The target is a heavy-metal-associated domain-containing protein from Mucilaginibacter, possibly a single domain of the full protein. Its site is a helical face and the neighbouring loops, rich in lysine, and the binder is an antibody Fv.

Target sequence: MAASKTILFKTSMKCAGCVASVTPGLDALKEVRSWKADVSGAEKTLTVDAEETAIPIVVAVLEKVGFKAERIS

Starting binder: VH: QVQLQQSGAEVKKPGESLKISCEASGYDFTIYPIGWVRQMPGKGLEWMGIIDPGDSRTRYSPPFQGQVTITADRSITTAYLEWSSLKASDTAMYYCARAGLALTGGYLDPWGQGTLVTVSS VL: DIQMTQSPDSLAVSLGERATINCESSQTLVSSRSDDNLLAWYQQKPGQPPKLLISWASDRASGVPDRFSGSGSGTSFTLTISSLQAEDVAVYYCQQYHSSPVTFGQGTRLEIK

Backbone model:
């Protein structure tokens, strides 16, 4: 059975305001079971619990509000 | 595979109406906007406008505002570009393309194969 | 609103040599939110639709050979082809997506010398 996985993205989000802007889009994705952004470090990350088929959709949600995202795991 | 398939070439006379189509496949049509680009013979690329199929909102580049209508039908994952009355100066290749940044357009990938529209008396 | 100017308008380069195409914008293309440069490059071969080469000023699109690279920031950007191949004969366009409406450069025609 295909189960959700932990998928890590590198992103261009800079701050909490950036995270706030992507929150409605990410929360609306039924393919995403949970997510967490970490913008405190040098590398800005988004961790997503979802099936791999959700990867393009997560990227699209971030890009739609102006942020780049790239899977790194 | 993500594809945009456009309707076939058109030969029309001035004053006739025309609606050309861009059928999307291989992705969730409601997530990405669809943009339209004109290329007149021997000329560069001109942005015409964009539609977000999720909410049907549109934005037009000023030269095309009021000159064309962009619509989408989510049930058949198809975007449309329509003229109510064609002019000879509408002779061009018309591309649809998938965009990424809401109504600002984003980078465009993929592109449809193009629809050649020839308007002559 | 944002004007995009490419240089040169046309260019002839010998096979295996470096080709350089410049693109200048009338306003900054840096996102105030992310510091990304909102600039893309396209290749258009005769009789074909344009094809995305580079997004975000420097990110190569999937399937694009690594001889293509994008660089620059702010208002000045460069597309470089490190070793020209015969199949690279095309018109190249830059495009900004920083502000509506989207605008393209006028295009640069690349030929084999």
């Amino acid at each position: 059975m295909a189960a959700s996985k932990t998928i890590l993205f590198k992103t261009s989000m800079k701050c909490a305001g950036c995270v706030a802007s992507v929150t409605p889009g990410l929360d609306a994705l039924k393919e995403v079971r949970s997510w967490k952004a970490d913008v405190s470090g040098a590398e800005k990350t988004l961790t997503v619990d979802a099936e791999e088929t959700a990867i393009p959709i997560v990227v699209a949600v971030l890009e739609k509000v102006g942020f780049k995202a790239e899977r790194i795991s | 595979q993500v594809q945009l398939q456009q309707s076939g070439a058109e030969v029309k006379k001035p004053g006739e109406s025309l609606k050309i189509s861009c059928e999307a496949s291989g992705y969730d049509f409601t997530i990405y906007p669809i943009g339209w680009v004109r290329q007149m013979p021997g000329k560069g690329l001109e942005w015409m406008g964009i539609i977000d199929p999720g909410d049907s909102r549109t934005r037009y580049s000023p030269p095309f505002q009021g000159q064309v209508t962009i619509t989408a039908d989510r049930s058949i994952t198809t975007a449309y570009l329509e003229w109510s009355s064609l002019k000879a100066s509408d002779t061009a290749m018309y591309y649809c393309a998938r965009a990424g940044l809401a109504l600002t357009g984003g980078y465009l990938d993929p592109w449809g194969q193009g629809t050649l529209v020839t308007v002559s008396s | 609103d944002i004007q995009m100017t490419q240089s040169p308008d046309s260019l002839a380069v010998s096979l295996g040599e470096r080709a350089t195409i410049n693109c200048e914008s009338s306003q900054t293309l840096v996102s105030s939110r992310s510091d990304d440069n909102l600039l893309a490059w396209y290749q258009q071969k005769p009789g074909q639709p344009p094809k995305l080469l580079i997004s975000w000023a420097s990110d190569r699109a999937s399937g694009v050979p690594d001889r293509f690279s994008g660089s620059g920031s702010g208002t000045s950007f460069t597309l470089t082809i490190s070793s020209l191949q015969a199949e690279d004969v095309a018109v190249y366009y830059c495009q900004q997506y920083h502000s509506s409406p989207v605008t393209f450069g006028q295009g640069t025609r690349l030929e084999i010398k």

All structures and outcomes here are computed predictions that have not been checked by measurement. Binder residues are marked HC (heavy chain) or LC (light chain), and unmarked residues belong to the target. Numbering runs sequentially along each chain rather than by an antibody scheme.

At the outset, the heavy chain covers the helix. HC Asp52 forms a salt bridge with Lys64, the backbones of HC Ile31 and HC Gly100 hydrogen-bond to the same residue, and HC Tyr107 bonds to Glu63. The light chain covers the loops, gathering around Phe67 and pairing LC Asp35 with Lys14 and LC Asp59 with Lys68. Each trial alters the best design so far, called the reference, and is judged against it.

With HC Ile31Phe and LC Arg33Leu, predicted binding comes out far weaker than for the reference. LC Arg33 lies against Phe67 and hydrogen-bonds to Ser21 and the Val65 backbone. A leucine side chain cannot supply those bonds, which may explain the loss, but the variant cannot be placed reliably and neither swap is tested alone.

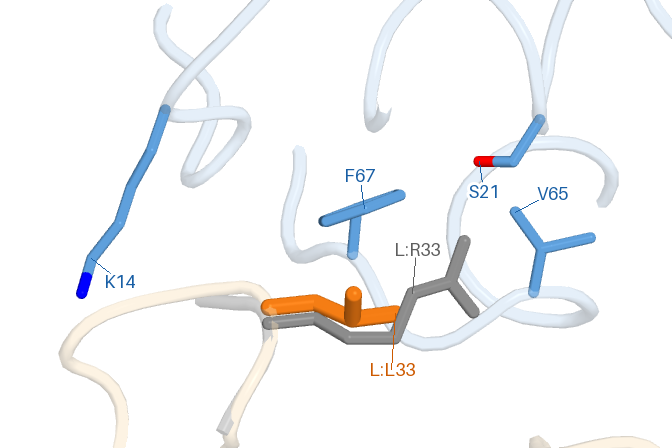
LC Arg33Leu near Lys14, Ser21, Val65 and Phe67, with the old side chain gray, the new one orange and target residues blue. Here and below, any dashes link polar atoms that lie close in one sampled model; the text counts only contacts that most of the models share.

The pair HC Thr30Glu and LC Asp59Asn is predicted to reduce affinity and is set aside. HC Thr30 only grazes Lys64, whereas LC Asp59 forms a salt bridge with Lys68. The new geometry is uncertain, but exchanging that carboxylate for a neutral amide is a plausible cost.

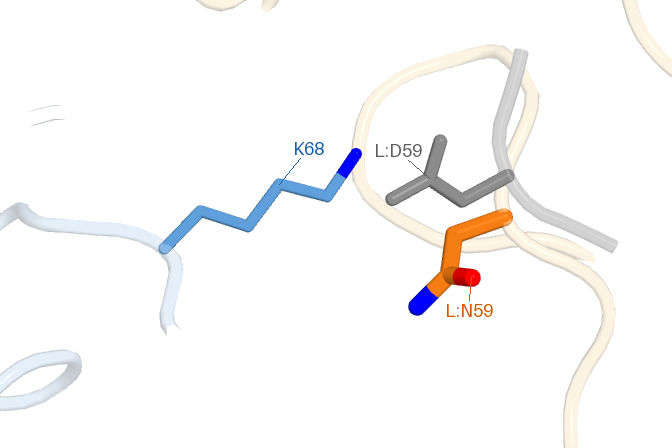
LC Asp59Asn beside target Lys68.

If LC Asp35Ile and LC Asp59Thr are built into the binder, the target is expected to find it a far looser partner, so the reference stands. The swaps remove the charges facing Lys14 and Lys68. No dependable arrangement emerges, suggesting that these salt bridges help position the light chain.

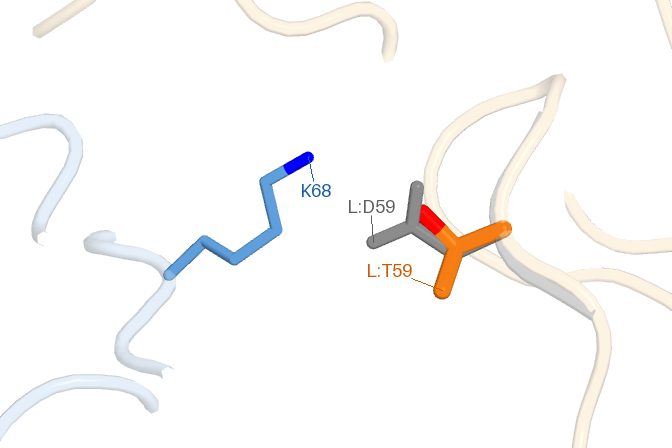
LC Asp59Thr near target Lys68, with the variant overlaid on the earlier pose.

Computed against the reference, HC Gly100Arg with HC Leu101Met is positive for binding, and both swaps are kept. The backbone bond from HC Gly100 to Lys64 gives way to a salt bridge from the arginine to Glu63. Where the leucine rested on Lys64 and Gly66, HC Met101 rests on Glu63 and Gly66 and bonds to Glu63 through its backbone. HC Tyr107 and LC Trp56 lose their hold on Glu63. The trial does not reveal which swap makes this exchange worthwhile.

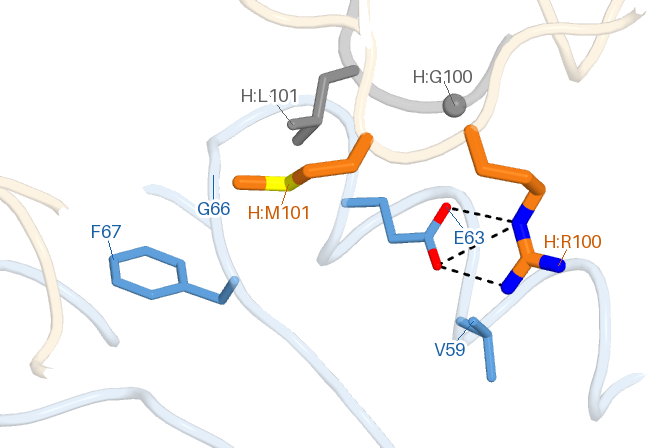
HC Gly100Arg and HC Leu101Met near Val59, Glu63, Gly66 and Phe67, with the old binder overlaid on the new pose.

With HC Thr30Leu and HC Ile31Phe, modelled binding comes out weaker, and the pair is dropped. The leucine finds no lasting partner. The phenylalanine settles against Leu29, Ile57 and Ala60, where isoleucine only skimmed the helix. HC Tyr32 also gains a bond to the Pro56 backbone, and HC Arg100 packs against Glu63. These added contacts do not explain the decline.

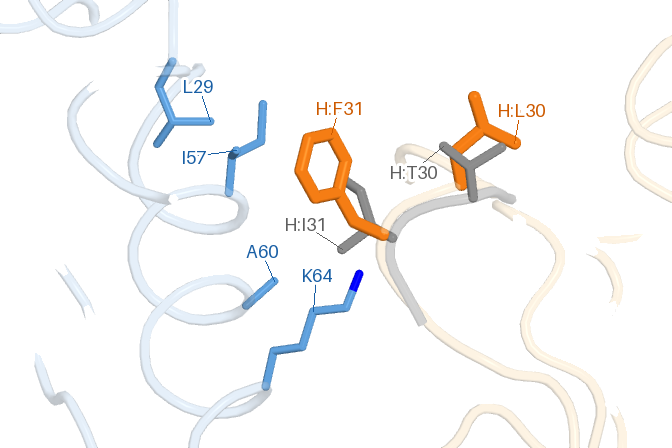
HC Thr30Leu and HC Ile31Phe with target Leu29, Ile57, Ala60 and Lys64.

The prediction for HC Leu103Phe with LC Ser34Leu is a large loss of affinity. HC Leu103 is peripheral, while the small LC Ser34 fits against Ser12 and Phe67. Leucine may be too bulky there, although no trustworthy structure of the variant is available to show it.

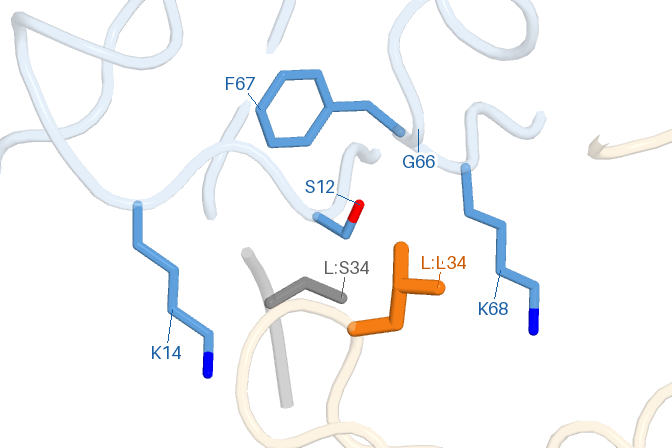
LC Ser34Leu among target Ser12, Lys14, Gly66, Phe67 and Lys68.

Engineering in LC Arg33Gly and LC Asp36Asn is expected to make the binder a much looser partner. Glycine removes the side chain that reaches Ser21, Val65 and Phe67, and asparagine neutralizes the group bonded to Ser12. Either could undermine the grip on the loops, and the variant's placement is unresolved.

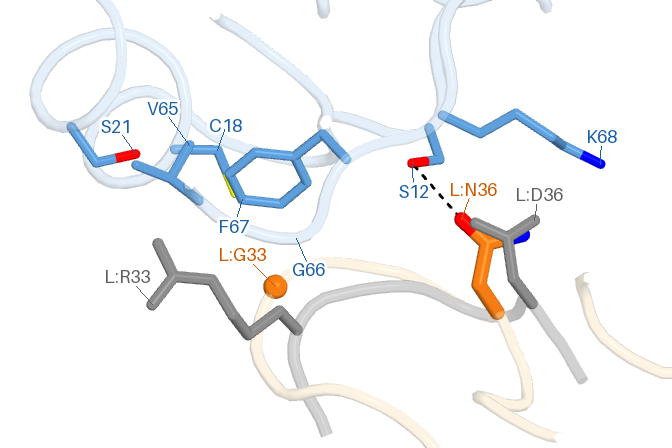
LC Arg33Gly and LC Asp36Asn with target residues including Ser12, Ser21, Val65 and Phe67.

The computed outcome of HC Ile31Thr with HC Asp52Ser is negative for binding, leaving the reference unchanged. The threonine, like the isoleucine before it, makes only glancing contact. The serine gives up the salt bridge to Lys64 and gains nothing lasting, which seems the likelier cause.

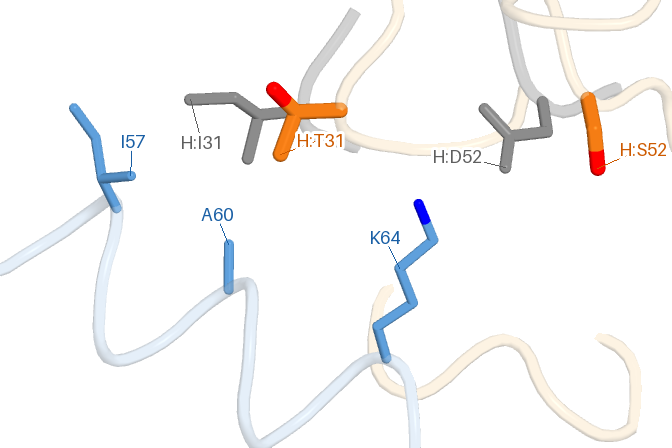
HC Ile31Thr and HC Asp52Ser beside target Ile57, Ala60 and Lys64.

With HC Ala102His and LC Ser34Arg, predicted binding is far weaker than for the reference. HC Ala102 has no stable contact at this stage, but LC Ser34 sits close to Ser12 and Phe67. An arginine there would bring bulk and positive charge near Lys14, a possible reason why no convincing fit is found.

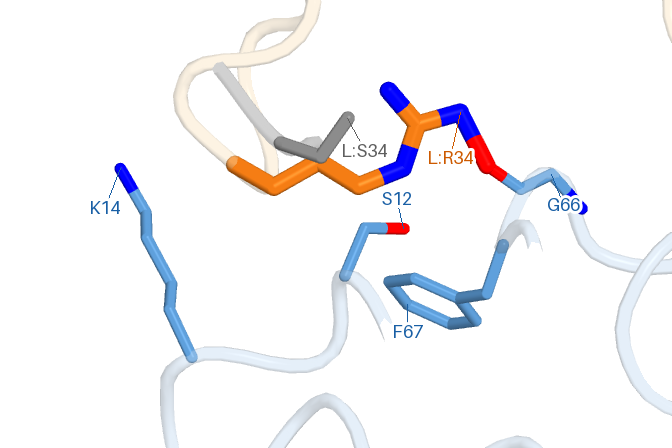
LC Ser34Arg with target Ser12, Lys14, Gly66 and Phe67.

Together, HC Met101Gln and LC Asp59Tyr are modelled as affinity-reducing and are not retained. Glutamine only brushes the surface that methionine packed against, and tyrosine lies on Lys68 without pairing with its charge. HC Ala102 gains packing and a backbone bond with Lys64, and HC Tyr107 bonds to Glu63 again, but apparently these do not compensate.

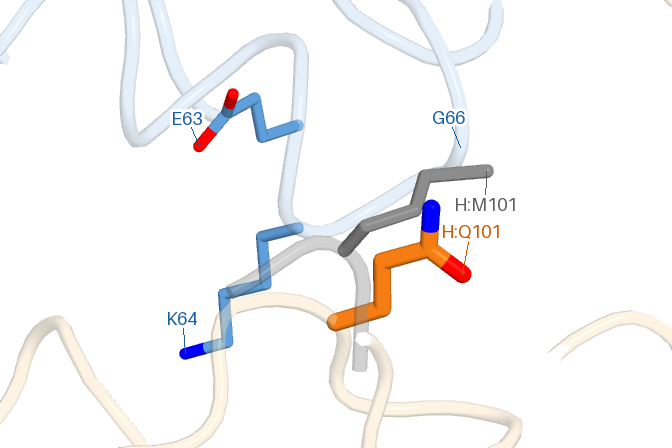
HC Met101Gln near Glu63, Lys64 and Gly66, with the old binder overlaid on the new pose.

If HC Arg100Gly is introduced, the target is predicted to find the binder a tighter partner, and this becomes the reference. The salt bridge to Glu63 goes, as does the backbone bond from HC Met101. In return, the glycine recovers its backbone bond with Lys64, HC Ala102 packs against that lysine, and HC Tyr107 re-engages Glu63. Glycine probably lets the loop seat more favorably. The design now differs from the start only by HC Leu101Met, which points to methionine as the source of the earlier gain.

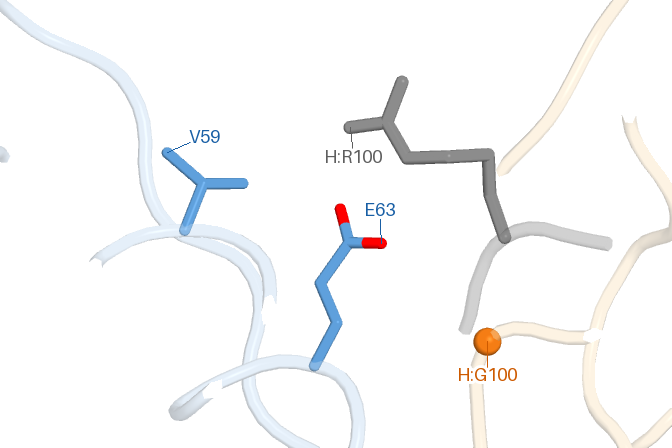
HC Arg100Gly beside target Val59 and Glu63.

Computed against this reference, HC Pro33Asp with LC Arg33Gln is positive for binding, and both are carried forward. The proline scarcely reached Lys64, but the aspartate forms a salt bridge with it, while HC Asp52 loses its own. LC Gln33 stays against Phe67 without the arginine's hydrogen bonds, so those are dispensable in this setting. Both swaps make the binder less positive, which may suit a lysine-rich site.

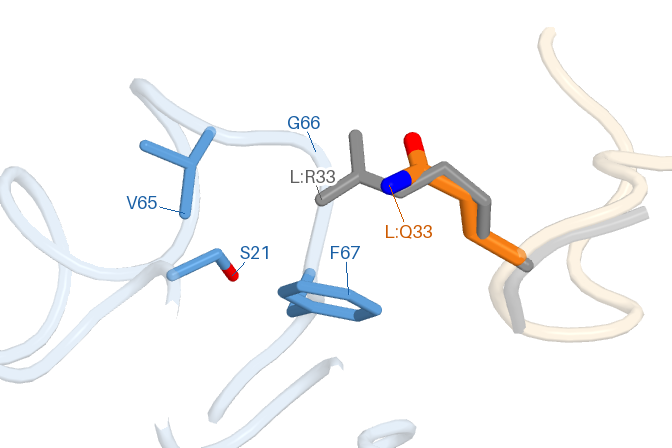
LC Arg33Gln with target Ser21, Val65, Gly66 and Phe67.

With LC Asp35Ile and LC Asp59Ile, modelled binding comes out far weaker, and the reference holds. Hydrocarbon side chains replace the partners of Lys14 and Lys68, and the complex is no longer well defined. As with the earlier swaps at these positions, lost charge pairing is the probable cause.

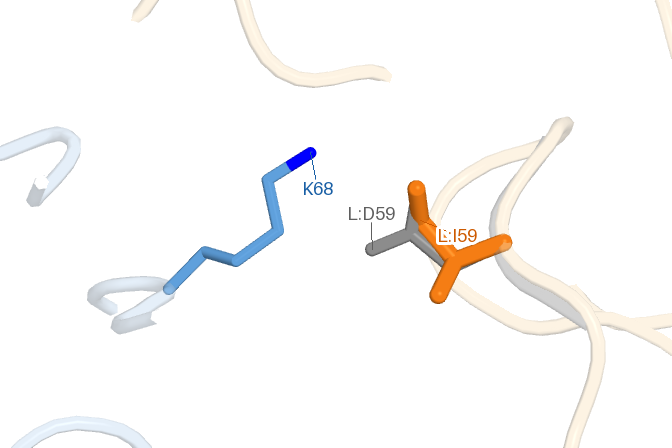
LC Asp59Ile near target Lys68, with the variant overlaid on the earlier pose.

The combination of HC Ile31Phe and HC Leu103Arg is predicted to enhance affinity and becomes the reference. The phenylalanine keeps the backbone bond to Lys64 and adds packing against Ala60, Val61 and Lys64. Neither leucine nor arginine at HC 103 holds a steady contact. The HC Asp33 salt bridge is lost, along with packing by HC Tyr32 and HC Ala102. The ring offers a visible explanation, but it also appeared in two unfavorable pairs, so its value may depend on context, and the arginine may contribute indirectly.

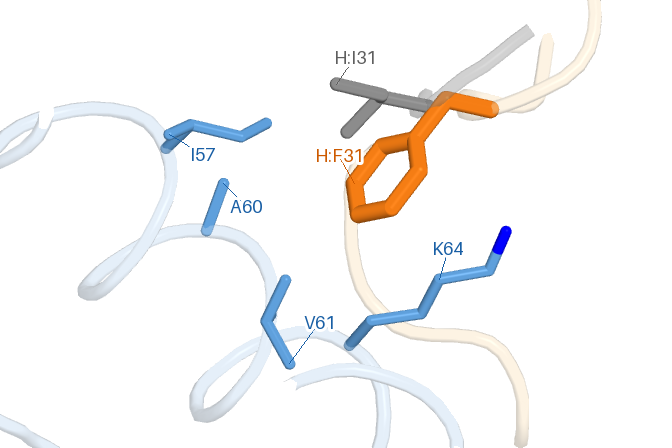
HC Ile31Phe with target Ile57, Ala60, Val61 and Lys64.

Given HC Met101Phe and LC Ser34Asn, the binder is expected to be a far looser partner. HC Met101 now touches Glu63, Lys64 and Gly66 only lightly, while LC Ser34 still nestles against Ser12 and Phe67. The variant has no reliable placement, but the result fits the idea that even modest enlargement of this serine is poorly tolerated.

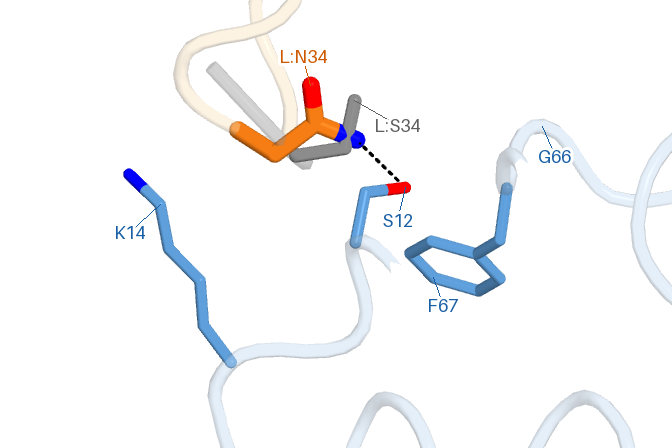
LC Ser34Asn with target Ser12, Lys14, Gly66 and Phe67.

For HC Met101Gly with LC Asp36Asn, the computed outcome is strongly negative for binding. LC Asp36 bonds to Ser12 and lies against Lys68, where its charge may help, and glycine could leave the heavy-chain loop too flexible. With the variant's geometry uncertain, either or both may be responsible.

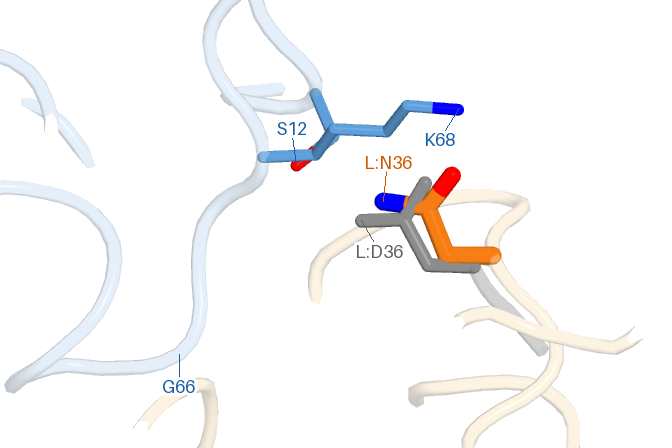
LC Asp36Asn beside target Ser12, Gly66 and Lys68.

The best design overall carries HC Ile31Phe, HC Pro33Asp, HC Leu101Met, HC Leu103Arg and LC Arg33Gln. It is predicted to bind far better than the starting antibody, with a confidently modelled interface.

Final binder: VH: QVQLQQSGAEVKKPGESLKISCEASGYDFTFYDIGWVRQMPGKGLEWMGIIDPGDSRTRYSPPFQGQVTITADRSITTAYLEWSSLKASDTAMYYCARAGMARTGGYLDPWGQGTLVTVSS VL: DIQMTQSPDSLAVSLGERATINCESSQTLVSSQSDDNLLAWYQQKPGQPPKLLISWASDRASGVPDRFSGSGSGTSFTLTISSLQAEDVAVYYCQQYHSSPVTFGQGTRLEIK

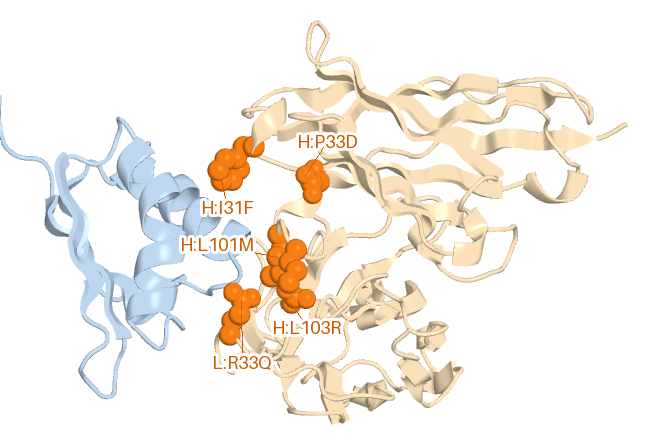
The whole final complex, with the target pale blue, the binder pale orange and side chains that differ from the start shown as orange spheres.

Against the target's loops, the predictions favor acidic side chains: LC Asp35 for Lys14, LC Asp59 for Lys68 and LC Asp36 for Ser12. Around Phe67 they favor a small residue at LC 34 and a long polar one such as glutamine at LC 33, which in the final model also bonds to the Val65 backbone. The aromatic LC Trp56 and HC Tyr107, never varied, hold Glu63.

Along the helix, they favor glycine at HC 100, methionine at HC 101 and, in the final context, phenylalanine at HC 31, with Lys64 held by backbone bonds from HC Phe31 and HC Ala102. They argue against neutralizing the light-chain aspartates, enlarging LC Ser34, or gaining a salt bridge at HC 100 at the expense of the surrounding contacts. Apart from those at HC 100 and HC 101, these preferences are inferred from paired swaps.